The starting design was a 67-residue minibinder set against a response regulatory domain-containing protein. Every structure and binding outcome here was computed, and none was measured.

Target: MKVLIVQHDQTLARLWGRHLKSRGAEVRVASGQEAATRVMLEEQIDVIVLDLMLAEGSALAVADFASYRQPHCRVVFVTDTAVFSDGSIFRHCGNACAYLPSATAPADLVAMVEHYGAHCAP

Starting binder: QHFSPLRGLRDENGKIVLLGAGPPELYDEAEAEFKKAAGDNKEALAFIEKNFKLMRAAFEKYKEFFQ

Structure prediction before any mutation:
Amino acid sequence: MKVLIVQHDQTLARLWGRHLKSRGAEVRVASGQEAATRVMLEEQIDVIVLDLMLAEGSALAVADFASYRQPHCRVVFVTDTAVFSDGSIFRHCGNACAYLPSATAPADLVAMVEHYGAHCAP
Amino acid sequence: QHFSPLRGLRDENGKIVLLGAGPPELYDEAEAEFKKAAGDNKEALAFIEKNFKLMRAAFEKYKEFFQ
Repeated sequence: MKVLIVQHDQTLARLWGRHLKSRGAEVRVASGQEAATRVMLEEQIDVIVLDLMLAEGSALAVADFASYRQPHCRVVFVTDTAVFSDGSIFRHCGNACAYLPSATAPADLVAMVEHYGAHCAP
Repeated sequence: QHFSPLRGLRDENGKIVLLGAGPPELYDEAEAEFKKAAGDNKEALAFIEKNFKLMRAAFEKYKEFFQ
């Protein structure tokens, strides 16, 4: 399973990356929209862990590009903004499968990523 | 594969197709629906406006890959 983490906070990206790698995932890290787009042009990604609040670019643009270029890819949004706390505003994001707080325990985030990645085997 | 920013895959195949290769008019409709969900929350509205501006720019920059 190949996971792309799109997160400008390097400490958080490394934390999530370590937990995912310990479960056997291949992990790629991009700090923003441009880097994430380039990864998706070169590699097939099974799950994107996507910070809603990017310092560079737009999380919606990343998810949008993925839905076209990586049709089997699933998106797990992560944010700590209360504005979208129930996730209803993302009801229209087709490849979005989860909406998690940034403070979500790494084990829970990994479980969500493994859940959505499990159907990629066939 | 054709893409509809807000309703594509869920409307076509029971899977929701996210934003991208659709015409700019679909971005306008999508933005309006996001703004409706945000109501008068100024922080949410600013987020939506910033993101849709960047999405339109990304569509133009990468449109050969959105075919």

The binder rested mainly on its second helix. Along it, Phe47, Leu54 and Met55 covered target residues from Leu52 to Asp64, while Asn51 hydrogen-bonded to target Ser58. Farther on, binder Lys61 and Tyr62 formed a salt bridge and a hydrogen bond with target Glu34, and binder Phe65 and Phe66 lay against target Leu41, Phe65 and Tyr68. From the first helix, binder Tyr27 hydrogen-bonded to target Asp64.

Each trial made swaps in the template, the best design so far, and was judged against it.

## Trial 1

Predicted affinity after Phe34→Met + Ala58→Arg + Tyr62→Met: reduced. The variant could not be placed reliably on the target. Binder Tyr62 had hydrogen-bonded to target Glu34 and leaned on Thr37, and methionine lacks the hydroxyl for that bond. Arginine also added bulk at binder position 58, where alanine had skimmed target Gln33 and Ala61. Either could have contributed.

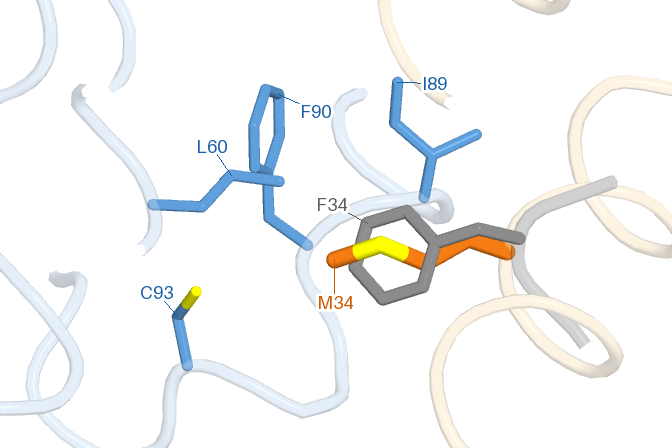
Binder Phe34→Met near target Leu60, Ile89, Phe90 and Cys93, with the old side chain gray, the new one orange and target residues blue. In every panel, a dashed line is a polar contact in that particular model; a bond that most other predictions lack is treated as absent in the text.

## Trial 2

In the template, Lys50→Met + Asn51→Gln seemed inconsequential for predicted binding. Binder Gln51 kept the hydrogen bond to target Ser58 and, in a shifted pose, reached the backbone of Ala59 and Leu60, suggesting that either amide suited this spot. Binder Met50 found no lasting partner, and Leu18 left target Cys93. The template stayed.

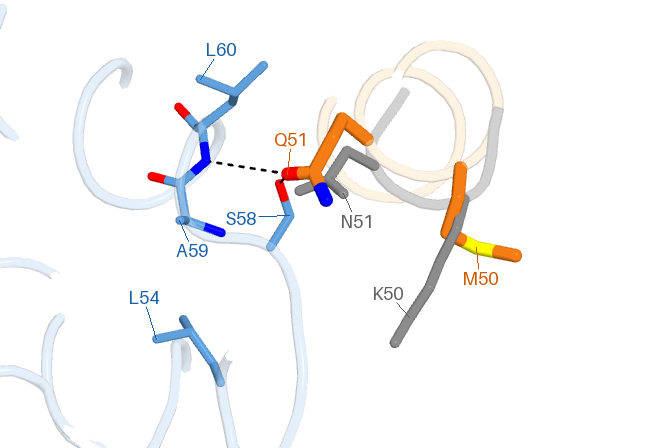
Binder Asn51→Gln and Lys50→Met beside target Leu54, Ser58, Ala59 and Leu60.

## Trial 3

The computed binding call for Leu6→Ile + Glu33→Pro + Leu54→Ile was essentially no change. Binder Ile54 covered target Gly57 and Ser58 as leucine had, a conservative exchange of aliphatic side chains. The pose moved, with binder Pro33 settling against target His92 and Ile6 losing a faint contact there. None was kept.

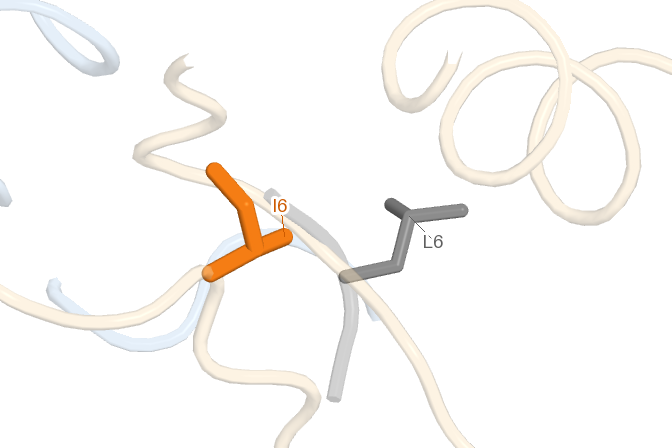
Binder Leu6→Ile, with the old binder laid onto the new pose and no target residue close enough to draw.

## Trial 4

Asn41→Arg + Leu54→Ile + Phe66→Met was annotated as reducing predicted affinity. No dependable pose emerged. Ile54 had been tolerated in trial 3, and binder Asn41 had no regular partner. Suspicion therefore fell on binder position 66, whose ring had lain against target Asp64, Phe65 and Tyr68, a largely aromatic surface that flexible methionine might cover less well.

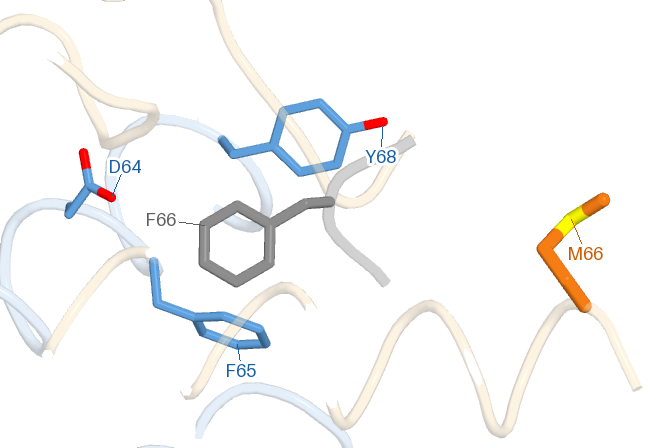
Binder Phe66→Met by target Asp64, Phe65 and Tyr68, with the variant laid onto the earlier pose.

## Trial 5

Modelled affinity after Phe34→Trp + Leu54→Phe + Met55→Gln: reduced. The placement again became uncertain. Binder Met55 had rested on target Leu60, Ala61 and Asp64, and glutamine put a polar amide into that mostly nonpolar contact. The larger rings at binder positions 34 and 54 might also have crowded the interface.

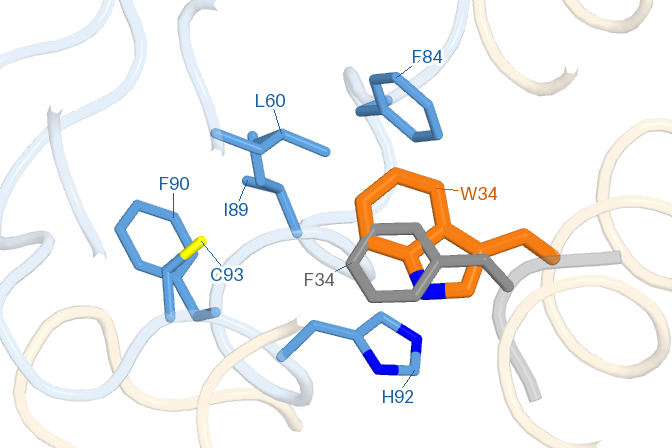
Binder Phe34→Trp near target Leu60, Phe84, Ile89, Phe90, His92 and Cys93.

## Trial 6

Gly20→Asn + Met55→Gln + Tyr62→Arg appeared unfavorable to predicted binding. No trustworthy complex was obtained. Binder Gly20 had only grazed target Asp64, whereas Met55 and Tyr62 had firm contacts. Arginine could in principle pair with target Glu34, but it lacks the ring that met Thr37. Both positions had now changed in two losing variants, though never alone.

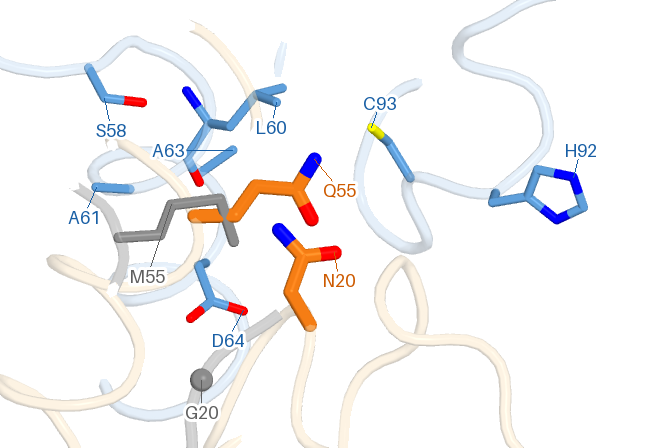
Binder Met55→Gln and Gly20→Asn near target Leu60, Ala61 and Asp64, with the variant laid onto the earlier pose.

## Trial 7

The computed call for Ser4→His + Pro5→Phe + Phe65→Tyr was a gain, and this variant became the template. Binder Pro5 had held no stable contact, but in the shifted pose Phe5 nestled against target Leu60, Phe77 and Phe90. Covering that hydrophobic patch was a plausible source of the gain, although the swap was not isolated. Binder His4 brushed target Gly94, and Tyr65 preserved the contacts with target Leu41 and Phe65. Binder Asn51 also gained a hydrogen bond to the target's Leu60 backbone.

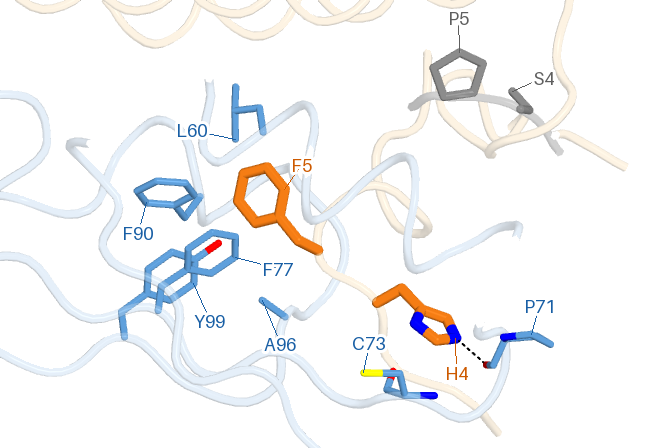
Binder Pro5→Phe and Ser4→His near target Leu60, Phe77 and Phe90, with the old binder laid onto the new pose.

## Trial 8

Lys61→Asn + Tyr62→Met + Tyr65→Trp was annotated as strongly reducing predicted affinity. The variant had no reliable placement. It gave up both the salt bridge from binder Lys61 and the hydrogen bond from Tyr62, probably leaving target Glu34 without a partner. Tryptophan may also have been too large for the space by target Leu41 and Phe65.

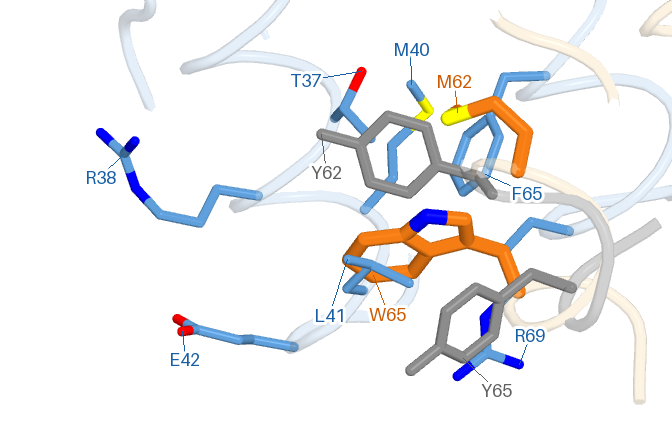
Binder Tyr65→Trp and Tyr62→Met near target Thr37, Leu41 and Phe65, with the variant laid onto the earlier pose.

## Trial 9

Predicted affinity after Leu19→Ser + Gly20→Asp: greatly improved. Both swaps entered the template, yet neither new residue held a contact. The old pair had lightly touched target Asp64, with Gly20 also near Ser67 and Tyr68. The pose shifted, and binder Phe3 gained contacts with target Ala63, Ala66 and Ser67. The benefit therefore looked indirect, with a more polar loop perhaps letting the binder's N-terminus seat better.

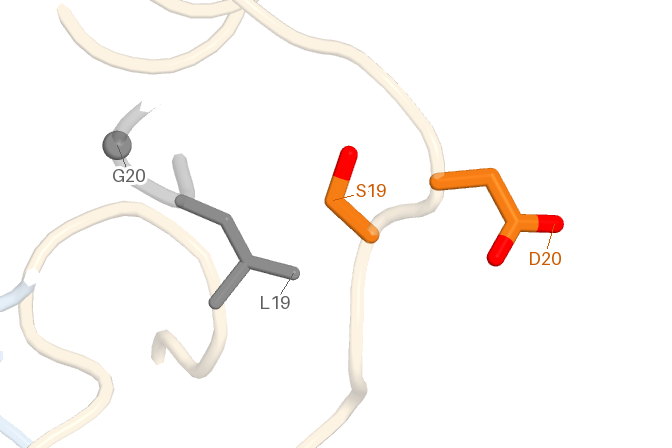
Binder Leu19→Ser and Gly20→Asp, with the old binder laid onto the new pose and no target residue close enough to draw.

## Trial 10

Placed in the template, Gln1→Arg + Phe3→Gln + Ile16→Leu seemed unfavorable to modelled binding. Binder Phe3 had occupied a mostly nonpolar pocket including target Ala63, Ala66, Cys73, Val75 and Ala96, with a backbone hydrogen bond to Pro71. Polar Gln3 stayed at the margin, likely a poor match for that pocket. Binder Arg1 lost the hydrogen bond to target Asn95, Leu16 lost its contacts, and Arg7 let go of target Ser67 and Tyr68.

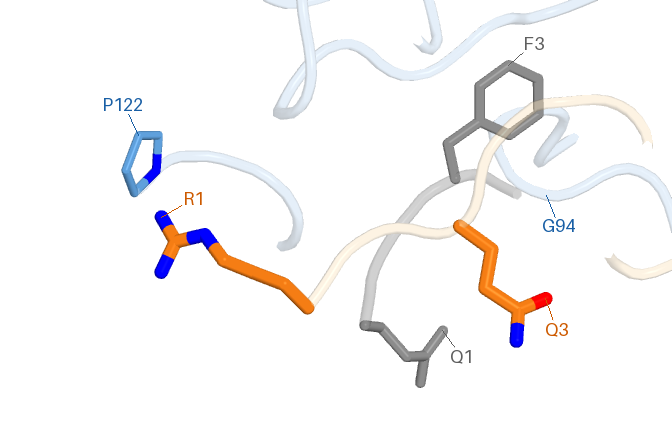
Binder Phe3→Gln and Gln1→Arg with target Gly94 and Pro122, the old binder laid onto the new pose.

## Trial 11

The computed call for His2→Asn + Tyr65→Leu + Phe66→Leu was a large loss. Binder Leu65 still met target Leu41 but missed target Phe65, while Leu66 kept the same partners as the ring it replaced. At the other end, binder Asn2 left target Pro71, and Phe3 slipped from target Ala63, Ala66 and Ser67. Both ends had apparently loosened, so no single swap could be blamed.

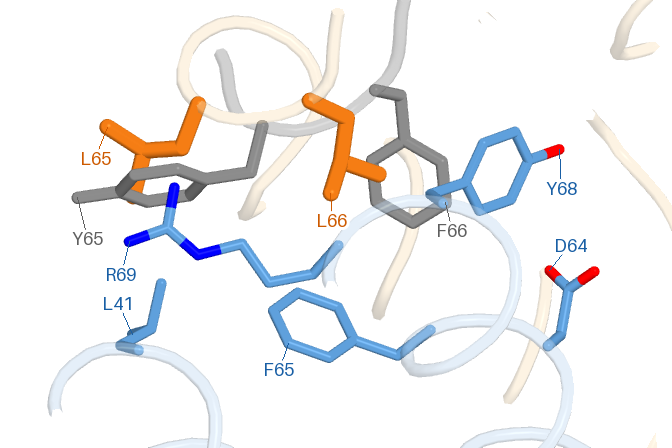
Binder Phe66→Leu and Tyr65→Leu beside target Leu41, Asp64, Phe65, Tyr68 and Arg69.

## Trial 12

Leu18→Phe + Glu33→Tyr + Phe34→Met was annotated as enhancing predicted affinity, and all three were carried forward. Binder Glu33 had only skimmed target His92, whereas Tyr33 hydrogen-bonded to target Arg91. Binder Met34 lay firmly against target His92, which phenylalanine had merely grazed. Position 18 had no lasting contact before or after. Since Met34 had also appeared in trial 1, that earlier loss more likely came from its companions.

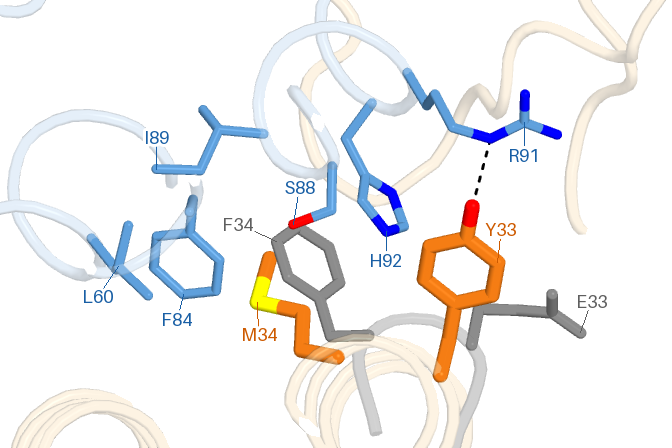
Binder Phe34→Met and Glu33→Tyr near target Ile89, Arg91 and His92.

## Trial 13

Expected affinity after Met34→Phe + Ala57→Glu: about unchanged. The restored binder Phe34 leaned on target Ile89 instead of His92, and position 57 remained out of contact. Either hydrophobic residue seemed to serve at 34, which pointed toward Tyr33 or Phe18 as the source of the previous gain. The template stayed.

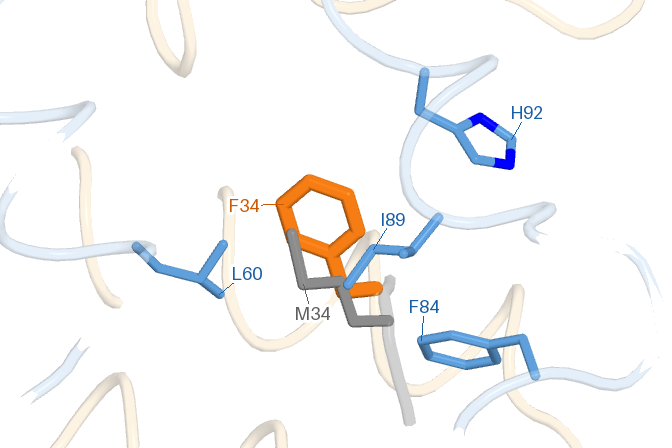
Binder Met34→Phe near target Leu60, Phe84, Ile89 and His92.

## Trial 14

Gln1→Asn + Arg7→Ala + Ala57→Glu appeared highly unfavorable to predicted binding. Binder Arg7 had hydrogen-bonded to the backbone of target Ser67 and rested against Tyr68, and alanine did neither. Binder Asn1 lost a backbone hydrogen bond to target Arg74, and Phe3 drew away from target Ala63 and Ala66. Glu57 had just been tolerated, so the N-terminal swaps were the likelier cause.

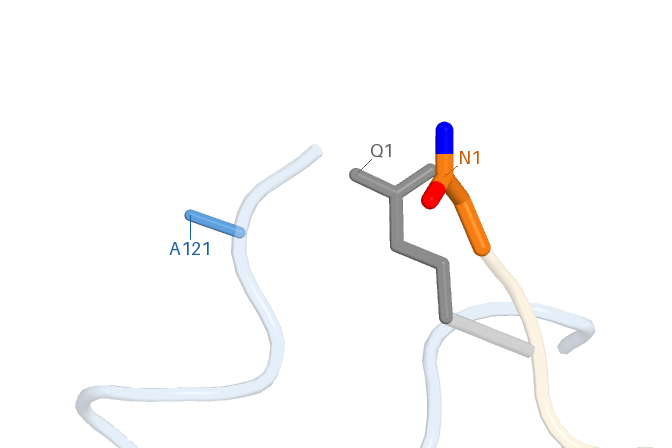
Binder Gln1→Asn near target Ala121.

## Trial 15

The modelled binding call for Met34→Phe + Glu64→Lys was no real change. Binder Phe34 again traded target His92 for Ile89, with some rearrangement of nearby contacts. Binder position 64 engaged the target with neither charge, which probably explained why the reversal mattered little. Neither swap was kept.

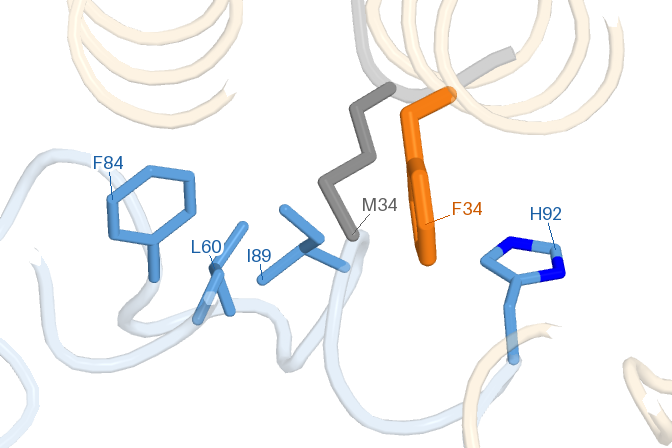
Binder Met34→Phe beside target Leu60, Phe84, Ile89 and His92.

## Trial 16

Arg7→Ala + Ala57→Glu + Glu64→Lys was annotated as sharply reducing predicted affinity. Binder Glu57 and Lys64 stayed out of contact, and each had appeared in a neutral variant. That left the removal of binder Arg7 as the strongest explanation. Its long side chain could lie along target Tyr68 while donating a hydrogen bond to the Ser67 backbone, both beyond alanine's reach.

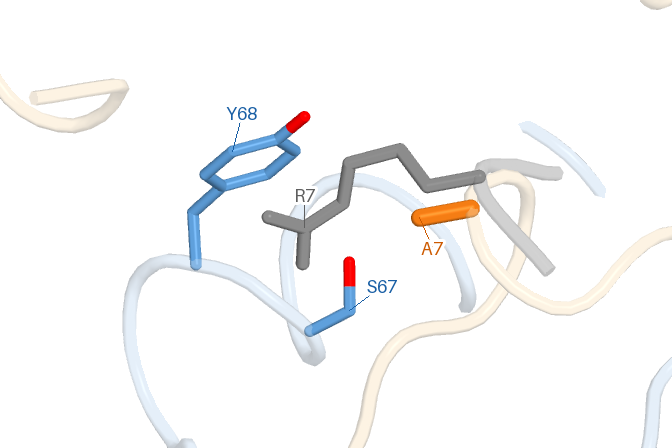
Binder Arg7→Ala beside target Ser67 and Tyr68.

## Trial 17

Predicted affinity after Phe5→Gly + Gly8→Gln: greatly reduced. Binder Phe5 had by then sat among target Leu60, Ala63, Asp64, Phe77, His92 and Cys93, and glycine kept none of those contacts. Binder Gln8 lost the slight contact with target Arg91 and His92, while Phe3 again left target Ala63 and Ala66. Removing the ring and making the backbone more flexible probably unseated the N-terminal loop.

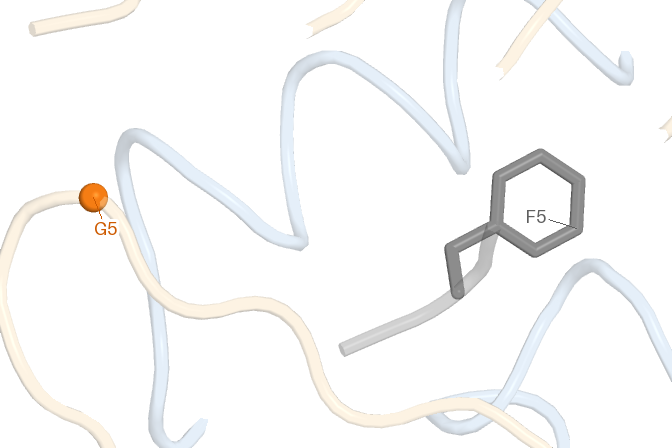
Binder Phe5→Gly, with the old binder laid onto the new pose and no target residue close enough to draw.

## The final design

The best design came from trial 12 and carried Ser4→His + Pro5→Phe + Leu18→Phe + Leu19→Ser + Gly20→Asp + Glu33→Tyr + Phe34→Met + Phe65→Tyr. Its interface was modelled with confidence, and its predicted binding was far better than at the start.

Final binder: QHFHFLRGLRDENGKIVFSDAGPPELYDEAEAYMKKAAGDNKEALAFIEKNFKLMRAAFEKYKEYFQ

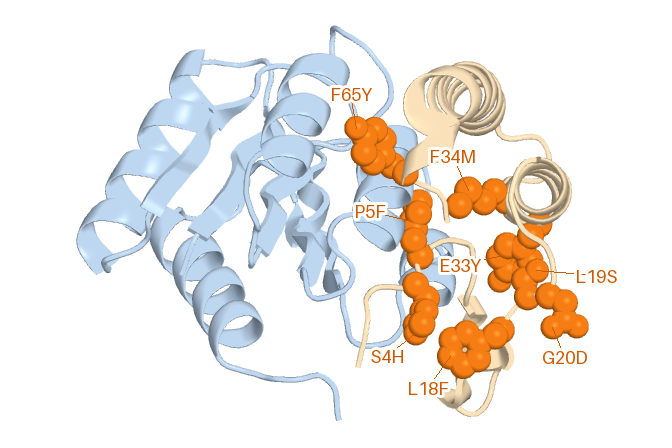
The final complex, with the target pale blue, the binder pale orange and side chains differing from the start shown as orange spheres.

## What the target wanted

The predictions favored an N-terminal anchor added to the original helix contacts. That meant aromatic rings at binder positions 3 and 5, filling the nonpolar surface around target Ala63, Val75 and Phe77, and arginine at 7 for target Ser67 and Tyr68. The polar pair Ser19 and Asp20 seemed to help indirectly. Near target Arg91 and His92, the favored binder had tyrosine at 33 and either methionine or phenylalanine at 34.

Along the binder's second helix, the predictions favored keeping Phe47, an amide at 51 for target Ser58, aliphatic residues at 54 and 55, and Lys61 and Tyr62 for target Glu34. Phenylalanine or tyrosine at binder 65 and phenylalanine at 66 suited target Leu41, Phe65 and Tyr68. Binder positions 57 and 64 tolerated the charges tried.

The changes to avoid, mostly inferred from combined swaps, were glutamine at binder 3 or 55, stripping the side chain from 5 or 7, replacing Tyr62, and moving away from phenylalanine-sized rings at 65 and 66.